The target is the large ribosomal subunit protein uL1 from Desulfurococcaceae. Its site spans helices, strands and adjoining loops, mixing nonpolar patches with charged side chains.

Target sequence: MPAYTREALAEAIGKAIELGKGRRFKQSVEMIIVLRDVDVKGQAGKIREFVTLPKGRGKERSVCVVADGDLAAKAREAGAKLVLTSQDLQGINKKQAKKIAGQCDWILVRTDLMAVTGRVLGPALGPRGKAPVPLPASADIQGLIKRYANTVVARVKDQPQIMVAIGTEDMKPEDLADNALAVLSAIESKLPSGMGNIGKIVFKTTMGMPVEV

Starting binder, a 124-residue nanobody: QVQLVESGGGLVQAGGSLRLSCAASRYYLGVQDVAWFRRAPGKEREFVAAIWAFDGSTYYADSVKGRFTISRDHAKNTVSLQMNSLRPEDTAVYYCAIISPVYYNPSEENIRYWGQGTRVTVSA

The two are predicted to dock like this:
């Protein structure tokens, strides 16, 4: 089976970016991992891995925080998209919950507020595939907000493949390759035959032509 | 198969220092989140230190903070744990691990790959 080196990935990514140039907006660079010899109805279909991209995502995701007291204050100072206290949750209706679920890519929740958050926001978060992430008492909230702003979800849905954004076209191909390697390592760890279950890897920009590694 | 191999363990007297090293086959550790765990005789395995790929930040268990330092060497493709001011209670088998992102201290459920372990014995 082929070894996916940093250099080979960077070369394919560079070509994919070149083929996609000329759009009026900054495009994501997408990695498509096509699996082989897996049953998506079995354990492989349960693959859902959070991966913090080591070189950043290029376009950060929104991070919202549910907390009280000092942690809420620190979350605001750290630049969370939205900070909700336990009192704020009491006033949230179904329509507001949907708005919150839509504008928050990640929702970090102080552990003791998980139950009330699940009750108030869960009906809106569930359909969007956004499970609340518990915050420990000793959380470095500034670091966590920054890390989750650069975290992607690599998952198998109904086909034996994983599609994930690894950054944006203005990033260096070498940095995007580092992000791709982080994703690949996370997926490999959950595959029954490891790298043997990787059939091919493809890169493309949002509107660009695909490049197979 | 990914293999993590620890080295640098041994016998040292209290107050001494040791440097552990973790190397990986097939993986560039520079893009991995890496942690050290330890298991003392008769105890459960516990978190010691972590270094994050994204921002290079480090995180330490309270019991080792100020005495232990985790670091990377990109050229050698290693992650090291410098252990100073060693105490008898630091006696344990030390494990390197590649971890998934977590919101705080890594736990065993967050481990993607474990190393084989290296023994550290600190005599009084």
């Amino acid at each position: 089976m082929p070894a996916y080196t940093r250099e080979a990935l960077a070369e394919a990514i560079g070509k994919a970016i070149e083929l996609g140039k000329g759009r009026r907006f900054k495009q994501s660079v997408e990695m498509i991992i096509v699996l082989r010899d897996v049953d998506v109805k079995g354990q492989a279909g349960k693959i859902r891995e959070f991966v913090t991209l080591p070189k950043g995502r290029g376009k950060e995701r929104s991070v919202c925080v549910v907390a009280d007291g000092d942690l809420a204050a620190k979350a605001r100072e750290a630049g969370a998209k939205l900070v909700l206290t336990s009192q704020d949750l009491q006033g949230i209706n179904k329509k507001q919950a949907k708005k919150i679920a839509g504008q928050c890519d990640w929702i970090l929740v102080r552990t003791d507020l998980m139950a009330v958050t699940g009750r108030v926001l869960g009906p809106a978060l569930g359909p969007r595939g956004k499970a609340p992430v518990p915050l420990p008492a000793s959380a470095d909230i500034q670091g966590l907000i920054k890390r989750y702003a650069n975290t992607v979800v690599a998952r198998v849905k109904d086909q034996p493949q994983i599609m994930v954004a690894i950054g944006t076209e203005d990033m260096k191909p070498e940095d995007l390759a580092d992000n791709a390697l982080a994703v690949l390592s996370a997926i490999e760890s959950k595959l029954p035959s490891g790298m043997g279950n990787i059939g091919k890897i493809v890169f493309k920009t949002t509107m660009g032509m695909p490049v197979e590694v | 198969q990914v293999q993590l191999v620890e080295s640098g363990g041994g016998l040292v007297q209290a107050g001494g220092s040791l440097r552990l090293s973790c190397a990986a086959s097939r993986y560039y550790l520079g893009v991995q989140d890496v942690a050290w765990f330890r298991r003392a005789p008769g105890k459960e395995r516990e978190f010691v230190a972590a270094i994050w790929a994204f921002d290079g930040s480090t995180y330490y268990a309270d019991s080792v903070k100020g005495r232990f330092t985790i670091s990377r060497d990109h050229a050698k493709n290693t992650v090291s744990l410098q252990m100073n001011s060693l105490r008898p209670e630091d006696t344990a088998v030390y494990y390197c691990a590649i971890i998934s992102p977590v919101y705080y201290n890594p736990s065993e459920e967050n481990i993607r790959y474990w190393g084989q372990g290296t023994r550290v014995t600190v005599s009084a």

Structures and binding effects here are all computed, not measured. Numbering is sequential along each chain, with no antibody scheme.

The first variant puts phenylalanine in place of binder Tyr27 (CDR1), asparagine in place of Asp55 (CDR2) and glutamine in place of Tyr113 (CDR3). On the target, Tyr27 touches Ser185 and hydrogen-bonds to Glu188, Asp55 salt-bridges to Arg147, and Tyr113 rests against Ser189. Compared with the start, predicted affinity is essentially unchanged. All three positions lose their steady contacts, while binder Val102 and Tyr104 pick up target Tyr148 and Ala139, perhaps compensating. The start remains the current lead.

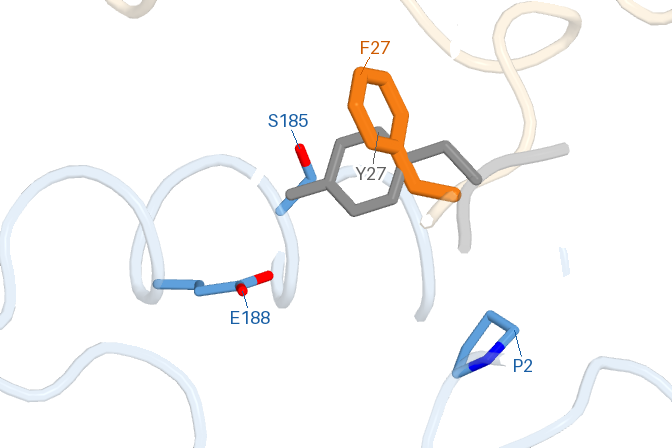
Phenylalanine (orange) in place of Tyr27 (gray), with target Pro2, Ser185 and Glu188 in blue. Here and below, any dashes link polar atoms that lie close in one sampled model; the description keeps to bonds found in a majority of the models.

Next is proline in place of CDR3 Tyr103, which leans on target Leu144. The predicted consequence is greatly strengthened binding, and this becomes the current lead. The proline has no steady target contact here, so contacts do not explain the gain. Its rigid ring may hold the loop in a favorable shape.

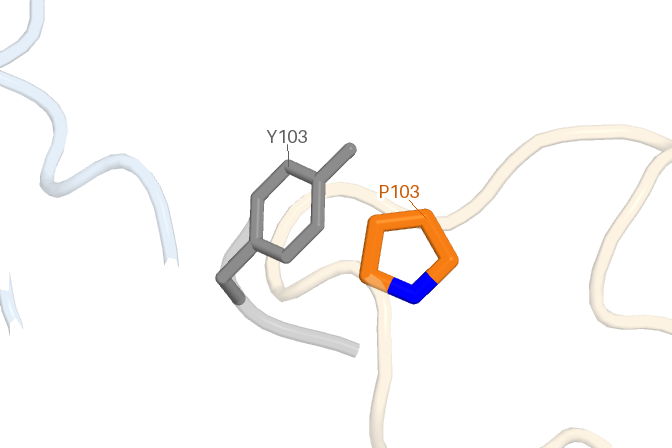
Proline in place of Tyr103, with the old binder laid onto the new pose.

Arginine in place of Tyr27 comes with tyrosine in place of Phe54. Tyr27 meets target Ser185 and Glu188, while Phe54, in CDR2, nestles among target Thr52, Pro54, Gly56, Lys146, Arg147 and Asn150. With these swaps, modelled affinity falls sharply. Arg27 finds no steady partner, binder Arg26 loses its salt bridge to target Glu188, and Tyr54 no longer reaches target Gly56 or Asn150. Either the lost CDR1 ring or the added hydroxyl could be responsible.

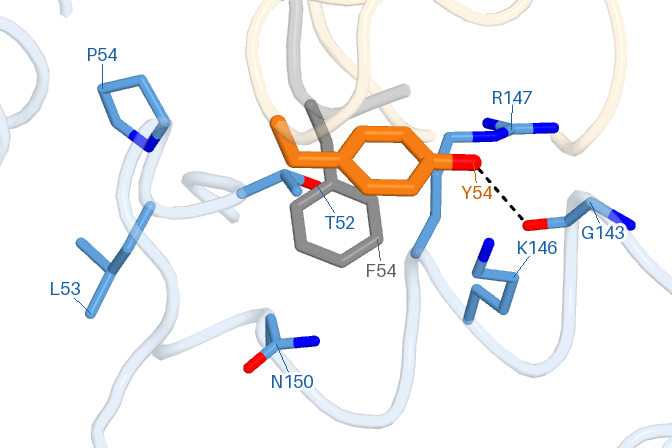
Tyrosine in place of Phe54, near target Thr52, Pro54, Lys146, Arg147 and Asn150.

Leucine goes in place of Gln32, a CDR1 residue that hydrogen-bonds to target Ser185. For predicted binding this is neither a gain nor a loss, and the current lead stays. Leucine only grazes target Ala182 and Ser185, suggesting that the hydrogen bond is dispensable.

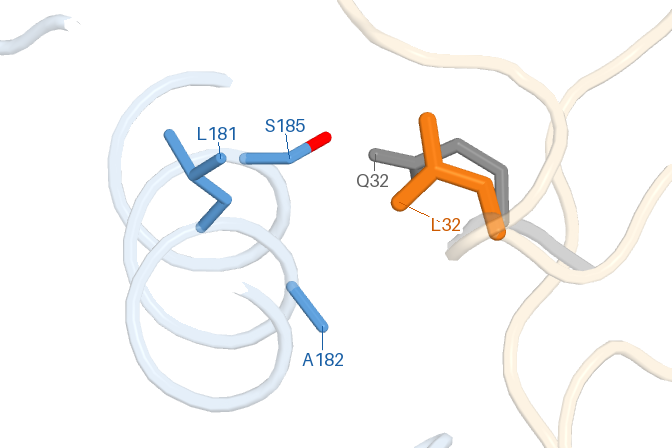
Leucine in place of Gln32, beside target Leu181, Ala182 and Ser185.

Leucine in place of Gln32 returns, now with alanine in place of Val102 and threonine in place of Ser107, both in CDR3. Gln32 bonds to target Ser185, Val102 touches target Phe50 and Tyr148, and Ser107 has no steady contact. Compared with the current lead, this variant shows a gain in predicted affinity, and all three swaps are kept. Leu32 settles against target Ala182, Ala102 skims target Leu144 and Tyr148, and binder Tyr59 gains a hydrogen bond to target Arg147. Since leucine alone is neutral, the gain probably needs at least one CDR3 swap.

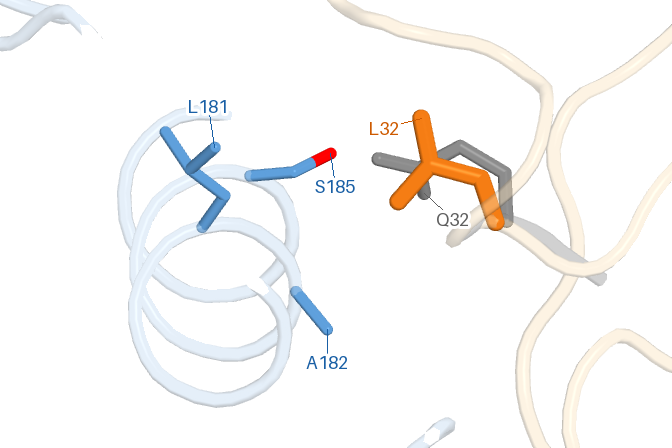
Leucine in place of Gln32, with target Leu181, Ala182 and Ser185.

Glycine in place of Ser100 alters a CDR3 residue with no steady hold on the target. The computed consequence is much weaker binding. Glycine makes no contact either, but binder Asp55 and Tyr59 each lose an interaction with target Arg147. Serine may support the loop's shape in a way that flexible glycine cannot.

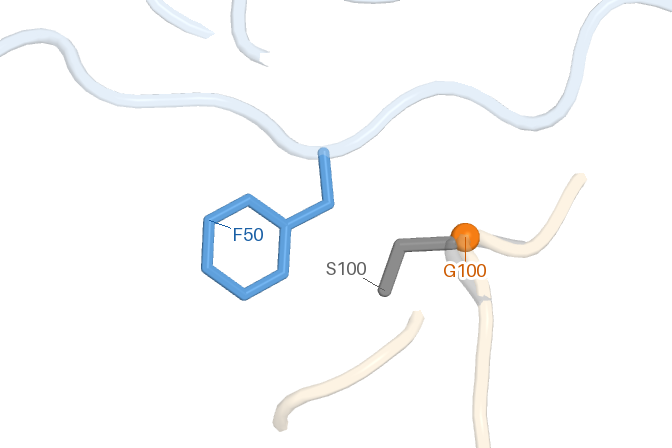
Glycine in place of Ser100, near target Phe50.

Histidine goes in place of Pro103, which in the current lead touches target Val133. With this swap, predicted affinity drops steeply. Histidine finds no lasting partner, the binder shifts, and contacts to target Glu188, Ala182 and Arg147 are lost, though others form. This fits the idea that proline organizes CDR3.

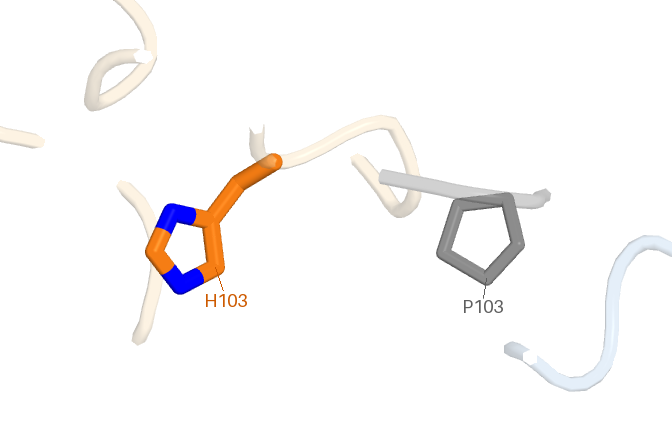
Histidine in place of Pro103, with the old binder laid onto the new pose.

The next variant has glutamate in place of Phe54, whose ring lies against target Thr52, Gly56, Lys146, Arg147 and Asn150. For predicted binding, this is a large step backward. No reliable bound arrangement emerges, so new contacts cannot be read. Despite the nearby positive charges, this pocket seems to favor a nonpolar ring over a carboxylate, which is costly to strip of water.

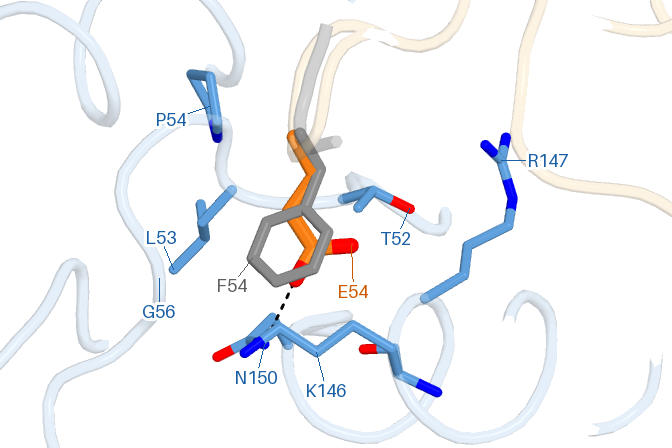
Glutamate in place of Phe54, among target Thr52, Pro54, Lys146, Arg147 and Asn150.

Glycine in place of Phe54 leaves no side chain facing that same pocket. Compared with the current lead, the variant shows a large loss of computed affinity. Its placement is uncertain too, and with no charge introduced, the missing ring or a looser backbone is the likely cause.

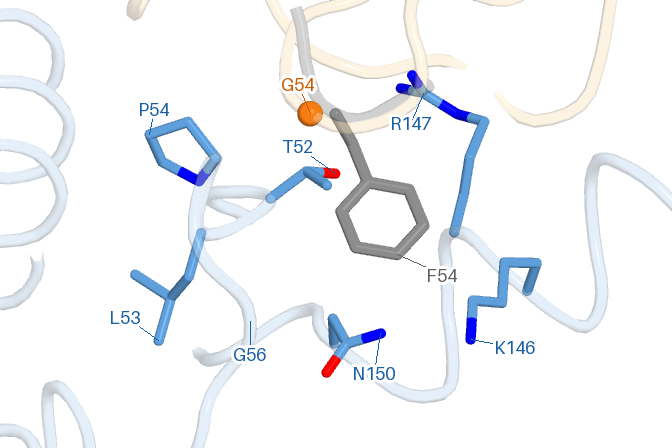
Glycine in place of Phe54, among target Thr52, Gly56, Lys146, Arg147 and Asn150.

Phenylalanine in place of Tyr27 is combined with glutamate in place of Pro101 and leucine in place of Pro103. On the target, Tyr27 meets Ser185 and Glu188, CDR3 Pro101 covers Phe50 and Val51, and Pro103 touches Val133. The expected consequence is greatly weakened binding. Phe27 keeps the packing without the hydrogen bond, Glu101 loses contact, and Leu103 just brushes target Tyr148. Charge facing a nonpolar patch and the removal of two stiffening prolines are plausible causes, but cannot be separated.

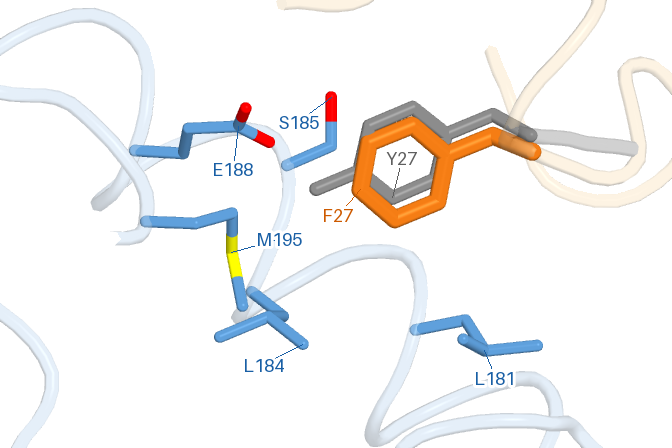
Phenylalanine in place of Tyr27, near target Leu181, Leu184, Ser185, Glu188 and Met195.

Alanine in place of Phe54 offers a methyl group where the ring meets target Thr52, Lys146 and their neighbors. With it, modelled affinity falls far, and again no dependable pose appears. Alanine is nonpolar and less flexible than glycine, so the ring's bulk is probably what matters.

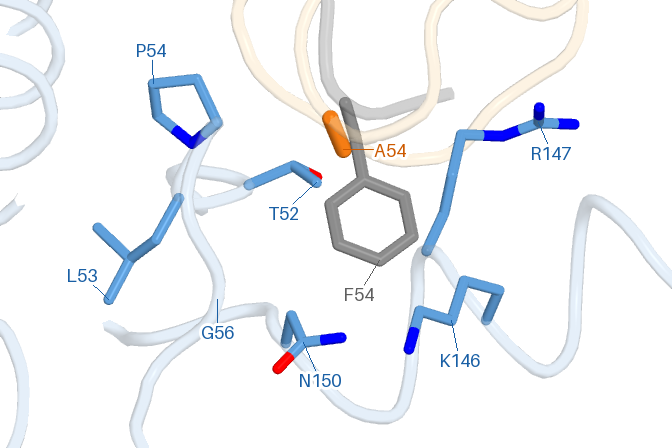
Alanine in place of Phe54, among target Thr52, Pro54, Lys146, Arg147 and Asn150.

A CDR3 variant carries leucine in place of Pro103, phenylalanine in place of Tyr104 and leucine in place of Arg112. The first two old residues touch target Val133 and Pro136. Arg112 salt-bridges to target Glu49, hydrogen-bonds to the backbone of target Phe50 and lies against target Ala186. In terms of predicted binding, this is a major setback. The complex is too uncertain to read. Leucine can replace neither arginine's polar bonds nor proline's rigidity, and either loss may contribute.

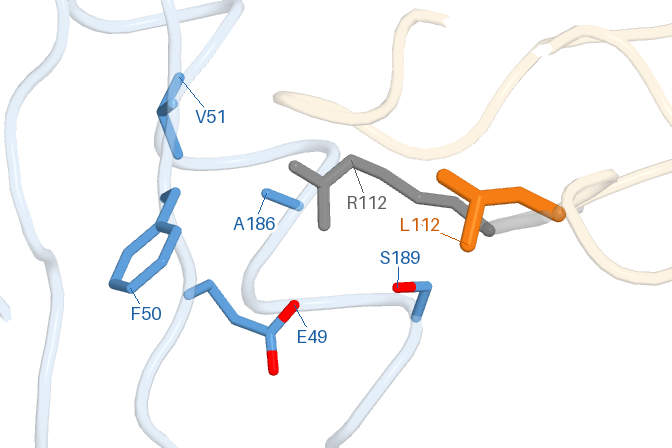
Leucine in place of Arg112, near target Glu49, Phe50, Val51, Ala186 and Ser189.

In CDR1, histidine goes in place of Tyr27, lysine in place of Val31 and histidine in place of Asp33. Tyr27 meets target Ser185 and Glu188, Val31 sits against target Pro54 and Asp178, and Asp33 grazes target Thr52. Against the current lead, the variant shows a large loss of predicted affinity. It has no well-defined pose. A long, charged lysine may fit valine's spot poorly, but no single swap can be blamed.

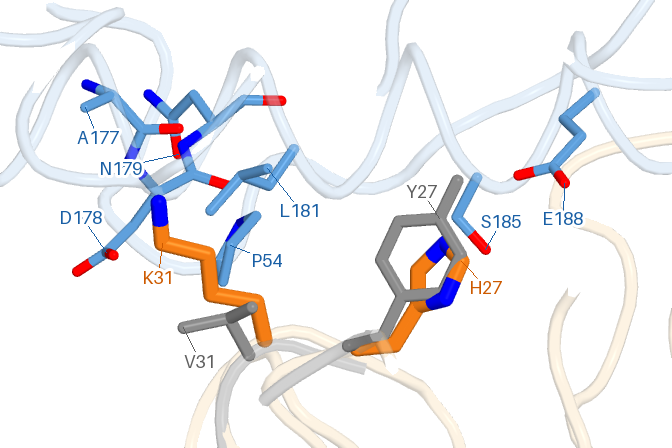
Histidine in place of Tyr27 and lysine in place of Val31, laid onto the earlier pose near target Pro54, Asp178, Ser185 and Glu188.

Glycine in place of Tyr104 comes with valine in place of Ile111, both in CDR3. Tyr104 rests on target Pro136, and Ile111 has no steady contact. The predicted consequence is strengthened binding, and both swaps join the current lead. Gly104 only skims target Pro136, Val111 stays out of contact, and binder Ala53 now meets target Pro54. Smaller side chains may let the binder seat better, though neither swap is isolated.

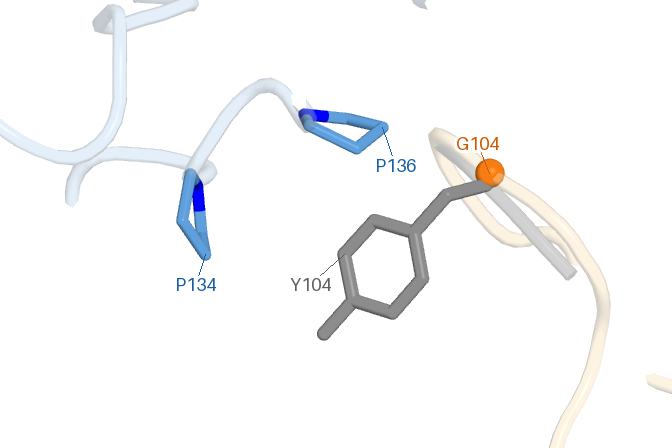
Glycine in place of Tyr104, beside target Pro134 and Pro136.

Isoleucine in place of Val31 is tried with glycine in place of Ser100 and proline in place of Ala102. Val31 contacts target Pro54 and Asp178, Ser100 now grazes target Phe50, and Ala102 brushes target Leu144 and Tyr148. With these swaps, computed affinity falls sharply. Ile31 adds target Leu181 and Ala182, and Pro102 reaches target Phe50, but the binder shifts and its Asp55 loses the salt bridge to target Arg147. Gly100, harmful alone, is the likeliest cause.

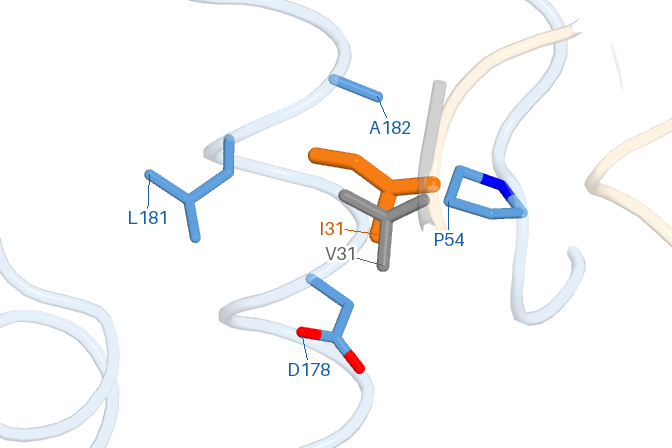
Isoleucine in place of Val31, near target Pro54, Asp178, Leu181 and Ala182.

The best design carries Leu32, Ala102, Pro103, Gly104, Thr107 and Val111. It is predicted to bind far better than the start, with a confidently modelled interface.

Final sequence: QVQLVESGGGLVQAGGSLRLSCAASRYYLGVLDVAWFRRAPGKEREFVAAIWAFDGSTYYADSVKGRFTISRDHAKNTVSLQMNSLRPEDTAVYYCAIISPAPGNPTEENVRYWGQGTRVTVSA

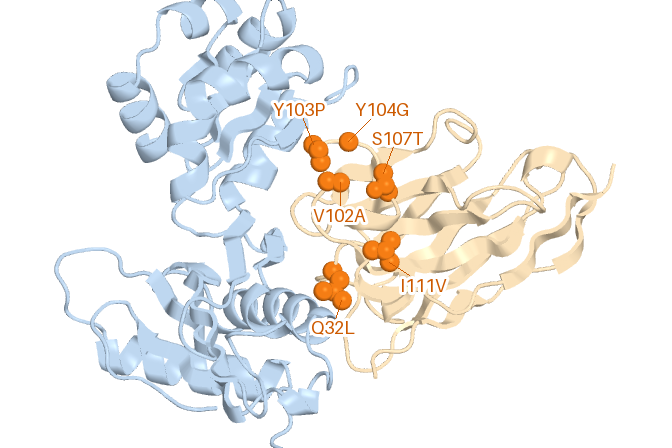
The final complex, target pale blue and binder pale orange, with side chains that differ from the start as orange spheres.

The predictions favor a binder that engages this target with all three loops. In CDR2, they favor a large nonpolar ring at position 54, with Trp52, Asp55, Ser57 and Tyr59 gathered around target Arg147. In CDR1, the best design offers Arg26 and Tyr27 as polar partners for target Glu188, and aliphatic residues at 31 and 32 for target Pro54 and Ala182. In CDR3, it sets Pro101 on target Phe50 and Val51 and pairs Arg112 with target Glu49, although those two binder positions are only varied alongside others. Loop shape appears important too: Ser100 and Pro103 are strongly favored, and small residues at 102 and 104 accompany gains. The predictions argue against shrinking Phe54 or making it acidic, putting glycine at 100, or replacing Pro103, and more tentatively against charged residues at 27, 31 and 101.